The target is the addiction module toxin RelE from Candidatus Wildermuthbacteria, possibly just one domain of it, and the binder is a 77-residue miniprotein. All structures and changes in binding described here are a computational model's predictions, and none has been observed experimentally.

Target sequence: MEFYFWKASDGKLPVKEFIRREIDKQNAGKFWQRLEFFRELSISSMWREQHLGHYDHELDYLRIILKGVYCRIFCIVEGQKCILFHAFIKKGNKIPAKEAKIAKERVRIYKSR

Starting design: MELEVRKYLNYENAGGFPEFVRRLVREGKSVEEIARALRIFARSFGVEDEVDLSKLPRDDAVHVAALLVHAVERKRQ

A model of the two together, with the target as the first chain:
């Protein structure tokens, strides 16, 4: 599966910035290792093994489990491409609606381009 | 639980472990029972450091099982 980091109009990559700001260095290495593993998988395996989850009709999300840190990354799957829009640390059982709102705004911008 | 997990504690069968965990989830096993199965598997192959199981969300169980199998396959080369 191919992964693309959504780029904001100012040139920044919000999901990469999240990793830099919110994730310690050892866990950042593990994050990249997780993506490398997912690149070896078909899209059907990504769903079957639950590396992808369904949020609603507009968004999917990627599960990223690190040492002591449970991350989610909102995405859109287009063929074999997974576009990554917004990452956050999951702290409860539910994905907060505010995190989904951020991701949906970015998806709207992406689709207008 | 230990006897059921033993079927997967070899390289030939390890790849089936995520489906076993999926069955535990479907059968309504507690997160504690599922985490125990994950720990037995991880310890047998020496991949305990791959994931922290102390706060496993129930919805992540199958995903974690797949991560552990991948770690086992990396060790095997």
């Amino acid at each position: 599966m191919e992964f693309y980091f959504w780029k904001a109009s100012d040139g920044k990559l919000p999901v990469k910035e999240f990793i830099r700001r919110e994730i310690d260095k050892q866990n950042a290495g593990k994050f990249w290792q997780r993506l490398e593993f997912f690149r070896e998988l078909s899209i059907s395996s990504m769903w079957r093994e639950q590396h992808l989850g369904h949020y609603d009709h507009e968004l999917d999300y990627l599960r990223i489990i690190l040492k002591g840190v449970y991350c989610r990354i909102f995405c859109i799957v287009e063929g074999q491409k997974c576009i990554l829009f917004h990452a956050f640390i999951k702290k409860g059982n539910k994905i907060p609606a505010k995190e989904a709102k951020i991701a949906k705004e970015r998806v709207r911008i992406y689709k207008s381009r | 639980m230990e006897l059921e997990v033993r079927k997967y504690l070899n390289y030939e069968n390890a790849g089936g472990f995520p489906e076993f965990v999926r069955r535990l989830v479907r059968e309504g096993k507690s997160v504690e029972e599922i985490a125990r199965a994950l720990r037995i598997f991880a310890r047998s192959f020496g991949v305990e450091d791959e994931v922290d199981l102390s706060k496993l969300p129930r919805d992540d169980a199958v995903h974690v099982a797949a991560l552990l199998v991948h770690a086992v396959e990396r060790k095997r080369q």

The starting design meets the target mainly through helix 4 and the loop before it. On that helix, Asp60 forms salt bridges with the target's Arg63 and Arg72, and His63 sits among the target's Phe38, Gln50, His51, Arg63 and Ile65, hydrogen bonding to His51. The binder's Val62 and Ala66 rest against target Glu49, while its Leu67 and His70 cover target Phe37.

In the loop, Glu50 pairs with the target's Arg34, Val51 touches its Ile65, and Asp52 and Pro57 meet its Tyr70. From helix 2, Glu19 and Arg22 reach target Arg48. Each candidate carries substitutions in the binder and is compared with the reference, the best design so far, which at first is this one.

## Candidate 1: position 59

With glutamate in place of Asp59 on helix 4, the design ranks about the same. The aspartate only grazes the target's Gln50 and Arg63, whereas the longer glutamate forms salt bridges with its Arg72 and Lys90. Exposed ion pairs may repay little more than the cost of shedding water and fixing flexible side chains. The reference is unchanged.

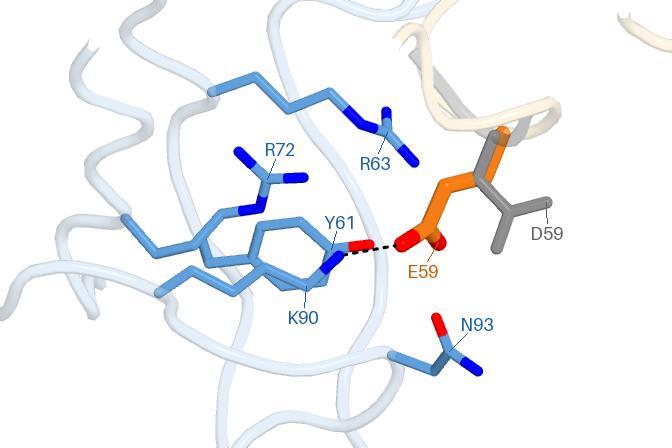
Glutamate in place of Asp59, with the old side chain gray, the new one orange, and target residues Tyr61, Arg63, Arg72, Lys90 and Asn93 blue. These views use one predicted model apiece and draw its polar contacts as dashes; the description keeps to bonds found in a majority of the models.

## Candidate 2: positions 19 and 60

Alanine in place of Glu19 on helix 2, together with asparagine in place of Asp60 on helix 4, ranks far worse. Ala19 loses the salt bridge to target Arg48. Asn60 retains a hydrogen bond to target Arg72, but gives up the salt bridges and the contact with target Ile65. New loop hydrogen bonds to the target's Gly68 and Tyr70 do not compensate. Removing acids that face arginines is a likely cause, though this pair cannot show which loss matters more. Both substitutions are dropped.

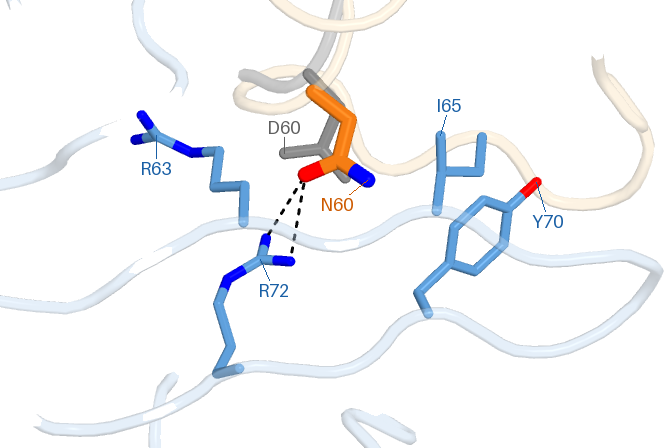
Asparagine in place of Asp60, with target Arg63, Ile65, Tyr70 and Arg72.

## Candidate 3: positions 59 and 67

Helix 4 receives asparagine in place of Asp59 and glutamine in place of Leu67, and the modelled interface deteriorates sharply. Residue 59 remains marginal to the contact surface. Leu67 lies against the target's Arg34 and Phe37; Gln67 hydrogen bonds to Arg34 and the backbone of target Ile65, but leaves Phe37. Losing nonpolar cover on that ring could be costly, as could losing the charge at 59, and the effects cannot be separated. Neither is kept.

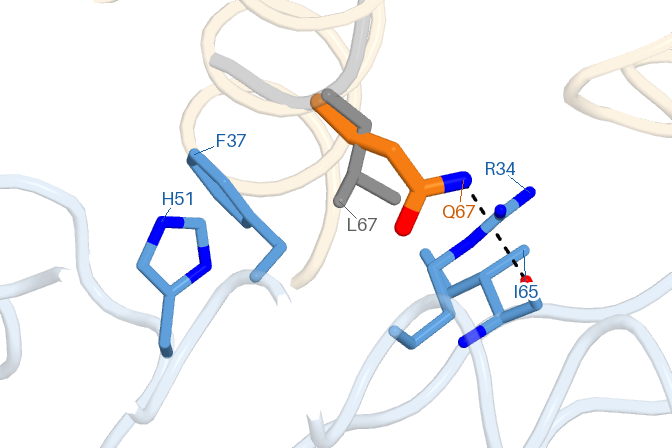
Glutamine in place of Leu67, with target Arg34, Phe37, His51 and Ile65.

## Candidate 4: position 60

Glutamate in place of Asp60 is predicted to impair binding. The longer acid preserves the salt bridges to the target's Arg63 and Arg72 and the contact with Ile65, and also touches Tyr70. Elsewhere, the binder's Asp59 pairs with target Arg63, but its Asp52 loses the backbone hydrogen bond to Tyr70 and its Arg26 approaches the like-charged target Arg48. The extra methylene may push the binder into a less comfortable position, so charge alone seems insufficient. Asp60 stays.

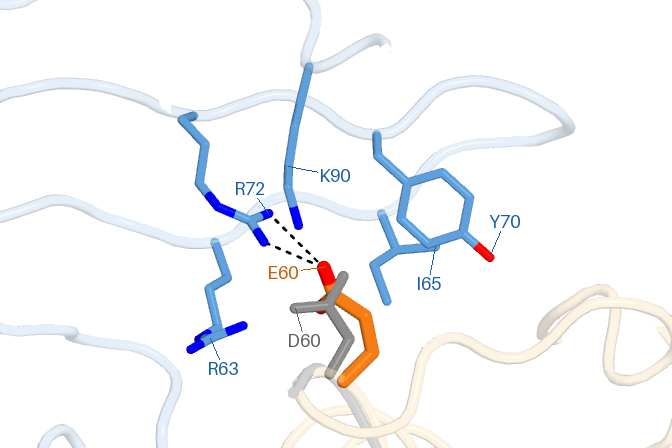
Glutamate in place of Asp60, with target Arg63, Ile65, Tyr70, Arg72 and Lys90.

## Candidate 5: position 62

Arginine in place of Val62 on helix 4 is inferior by the score. Valine fits against the target's Glu49 and Gln50. Arginine keeps Gln50 but leaves Glu49, and hydrogen bonds to the backbone of target Arg48, while the binder's Arg22 loses its own bond there. The design appears to trade a compact contact for an interaction it already had. Valine is retained.

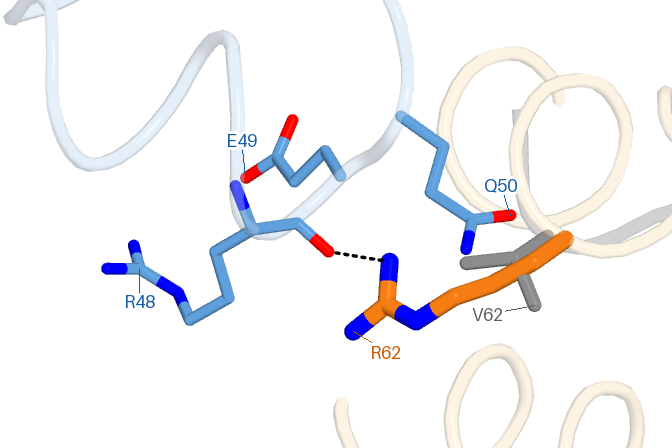
Arginine in place of Val62, with target Arg48, Glu49 and Gln50.

## Candidate 6: positions 59 and 63

Combining tryptophan in place of Asp59 with glutamine in place of His63, both on helix 4, ranks far worse. The model cannot place this binder reliably, so there are no new contacts to interpret. A bulky ring at the edge of the site might interfere, or glutamine might fit poorly where histidine bonds to target His51. The candidate is set aside with the cause unresolved.

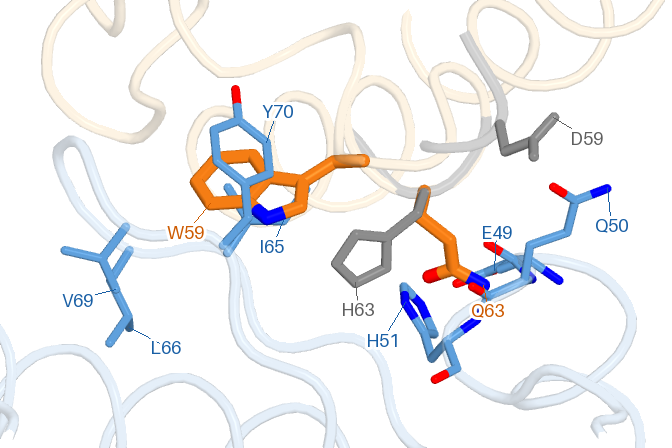
Glutamine in place of His63 and tryptophan in place of Asp59, laid onto the earlier design's pose, with target Glu49, Gln50, His51, Ile65, Leu66, Val69 and Tyr70.

## Candidate 7: position 22

Aspartate in place of Arg22 on helix 2 leaves the ranking essentially level. Arginine hydrogen bonds to the backbone of target Arg48 while bringing a like charge close to it. Aspartate does neither and just brushes target Gln50. The lost bond and relieved repulsion may cancel, and small contact gains by the binder's Asp52, Asp60 and Leu67 bring no evident benefit. The reference keeps Arg22.

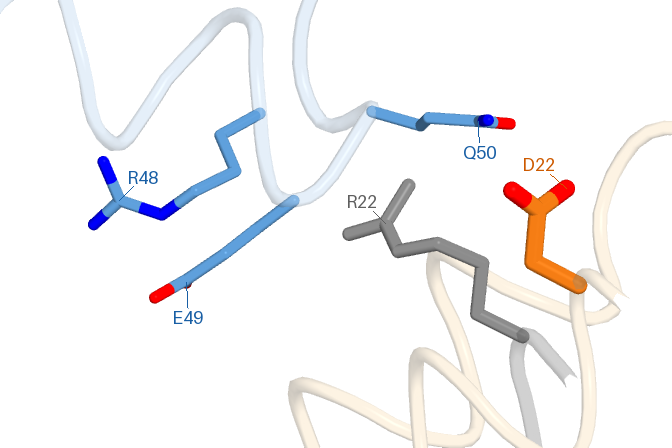
Aspartate in place of Arg22, with target Arg48, Glu49 and Gln50.

## Candidate 8: position 64

The modelled interface deteriorates greatly with tryptophan in place of Val64 on helix 4. Valine makes only glancing contact with target Ile65, while tryptophan presses against both Ile65 and Tyr70. However, the binder's Glu50 loses its salt bridge to target Arg34, and its His63 loses touch with target Phe38. The large ring probably wedges neighboring parts of the interface apart, and it is not adopted.

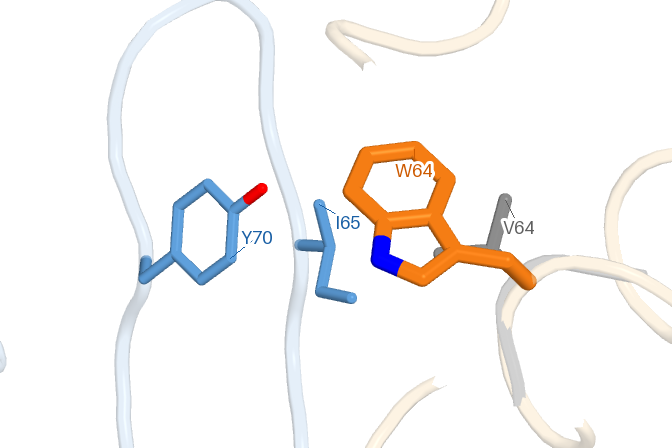
Tryptophan in place of Val64, with target Ile65 and Tyr70.

## Candidate 9: position 55

Glycine in place of Lys55 in the loop makes no appreciable difference to predicted binding. Either residue only skims target Tyr70, suggesting that the lysine side chain contributes little. The binder's Asp52, Asp60 and Leu67 gain the same contacts as in candidate 7, again without benefit. Lys55 remains.

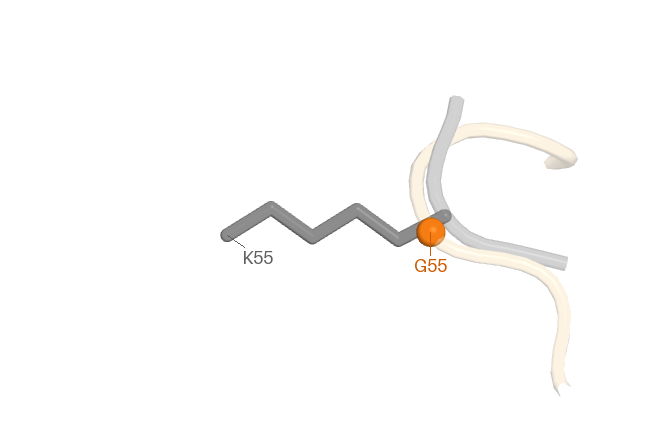
Glycine in place of Lys55, with no target residue near enough to be drawn.

## Candidate 10: position 70

With methionine in place of His70 on helix 4, the candidate ranks worse. Both side chains lie against target Phe37, and the binder's Asp60 adds a contact with target Tyr70, so the contacts do not explain the decline. A flat, rigid ring may suit Phe37 better than a flexible chain. Histidine stays.

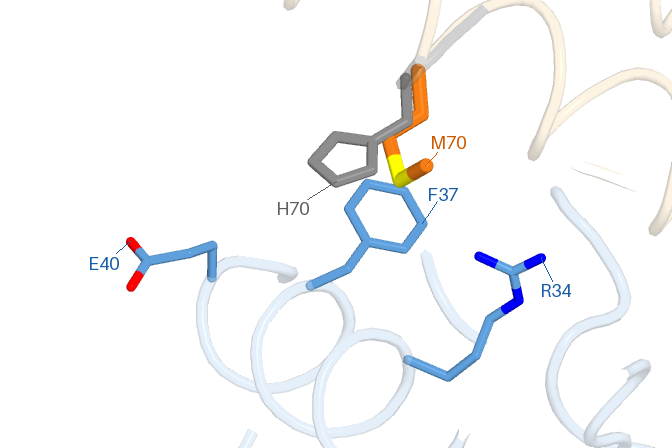
Methionine in place of His70, with target Arg34, Phe37 and Glu40.

## Candidate 11: position 49

Glutamate in place of Asp49 in the loop is neither superior nor inferior by the score. Aspartate sits at the fringe of the target's Lys30 and Lys67, and glutamate only at the fringe of Lys30. Neither forms a salt bridge, which may be why length matters little here. The reference stands.

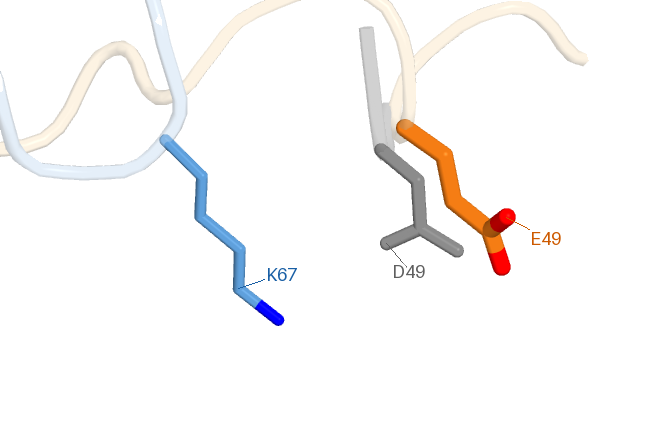
Glutamate in place of Asp49, with target Lys67.

## Candidate 12: position 67

Tyrosine in place of Leu67 ranks about level with the reference. Unlike the earlier glutamine, it keeps contact with both the target's Arg34 and Phe37 while hydrogen bonding to Arg34. The binder's Glu50 loses its salt bridge to that arginine, and contacts around target Ile65 and Tyr70 rearrange. The gains and losses plausibly balance, with Phe37 still covered. Leucine is retained.

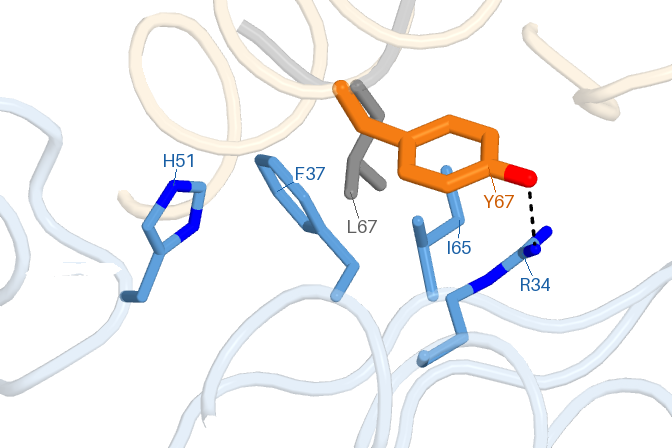
Tyrosine in place of Leu67, with target Arg34, Phe37, His51 and Ile65.

## Candidate 13: position 57

Phenylalanine in place of Pro57 in the loop is predicted to improve binding. Proline touches only target Tyr70, whereas phenylalanine extends to a target loop carrying Lys90, Gly92 and Asn93. The binder's Asp59 also gains salt bridges to target Arg72 and Lys90, and its Asp60 meets Tyr70. Engaging this additional surface probably helps, since similar salt bridges in candidate 1 were not enough. This design becomes the reference.

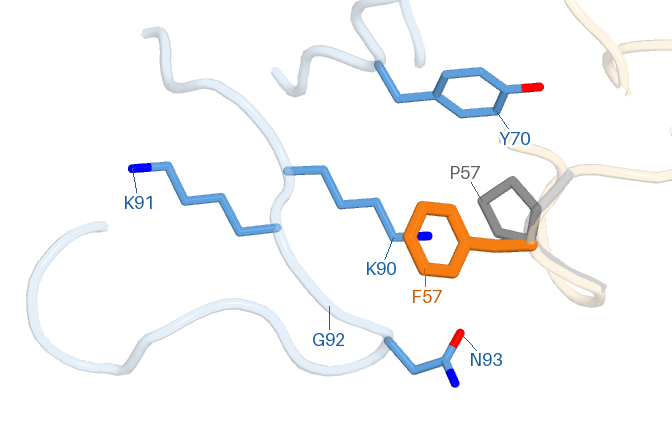
Phenylalanine in place of Pro57, with target Tyr70, Lys90, Lys91, Gly92 and Asn93.

## Candidate 14: position 60

Asparagine in place of Asp60, now alone and with Phe57 present, ranks far worse. In the reference, Asp60 pairs with the target's Arg63, Arg72 and Lys90 and touches Ile65 and Tyr70. With asparagine, the model finds no dependable binding arrangement. The side chains are nearly the same size, so the negative charge is very likely what matters, and its loss could also account for candidate 2. Asp60 is kept.

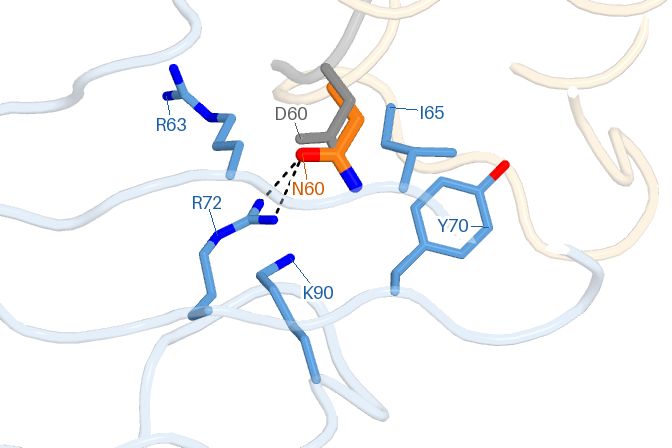
Asparagine in place of Asp60, with target Arg63, Ile65, Tyr70, Arg72 and Lys90.

## Candidate 15: position 54

The modelled interface holds steady with aspartate in place of Ser54 in the loop. Neither residue has a lasting contact with the target, so the added charge apparently finds no partner. The Phe57 design remains the reference.

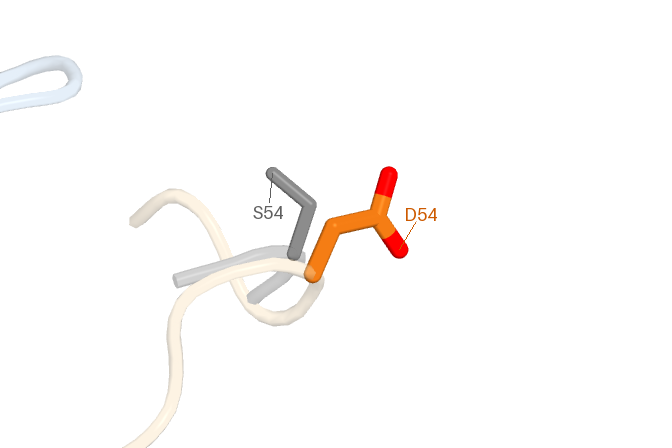
Aspartate in place of Ser54, with no target residue near enough to be drawn.

## Candidate 16: positions 57 and 63

Aspartate in place of Phe57 in the loop, together with serine in place of His63 on helix 4, ranks better. Asp57 exchanges the ring's broad contact for a salt bridge to target Lys90, while the binder's Asp59 loses its salt bridges. Ser63 gives up histidine's packing but keeps a hydrogen bond to target His51, and its backbone bonds to the backbone of target Glu49. The binder's Val64 and Leu67 now meet target Ile65.

The smaller serine may let helix 4 settle closer, while aspartate offers another way to engage Lys90. Neither substitution is tested alone, so the credit belongs to the pair, and both are carried forward.

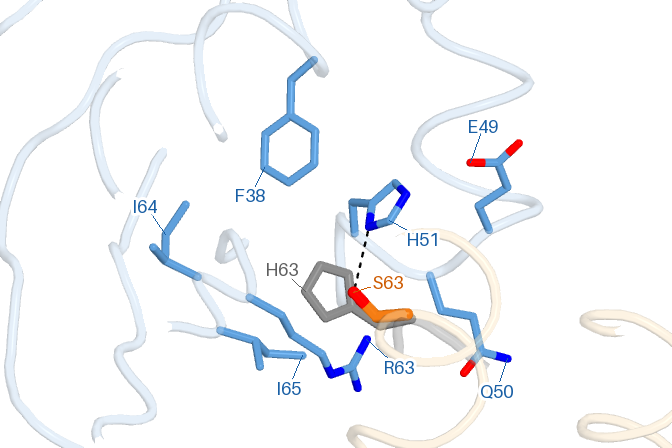
Serine in place of His63, with target Phe38, Glu49, Gln50, His51, Arg63, Ile64 and Ile65.

## The resulting design

Candidate 16 is the best design overall. It differs from the start by aspartate in place of Pro57 and serine in place of His63, ranks far better, and has a confidently predicted interface.

Final design: MELEVRKYLNYENAGGFPEFVRRLVREGKSVEEIARALRIFARSFGVEDEVDLSKLDRDDAVSVAALLVHAVERKRQ

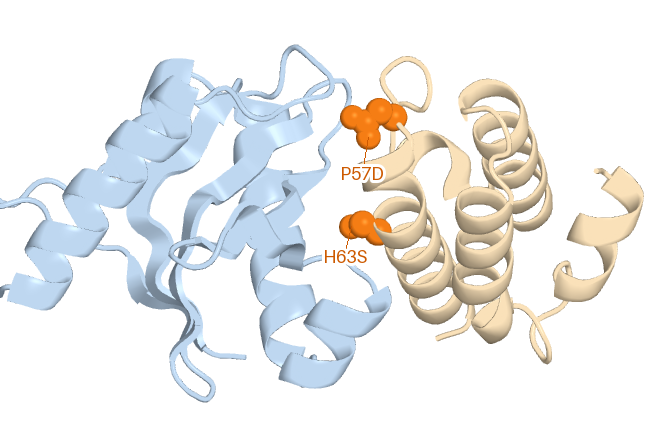
The whole final complex, with the target pale blue, the binder pale orange, and side chains that differ from the start as orange spheres.

## What this target wants

The predictions most clearly favor aspartate at binder position 60, facing the target's Arg63, Arg72 and Lys90. They also favor a residue at 57 that reaches Lys90, either phenylalanine or, together with Ser63, aspartate. Both the higher-ranking side chains at 63, histidine and serine, hydrogen bond to target His51.

Along helix 4, the model prefers compact valines at 62 and 64, against the target's Glu49 and Ile65 respectively. Target Phe37 is well served by leucine or tyrosine at 67 and histidine at 70. The binder's Glu50, Val51 and Asp52 maintain the loop's contacts with target Arg34, Ile65 and Tyr70, though none is itself varied. Positions 22, 49, 54 and 55 tolerate the substitutions tried, as does 59 with glutamate.

The predictions argue against neutralizing or lengthening Asp60, and against arginine at 62, tryptophan at 64 and methionine at 70. Asn59 with Gln67 and Trp59 with Gln63 are disfavored as pairs. Added contacts often bring no predicted gain, especially when they displace existing ones.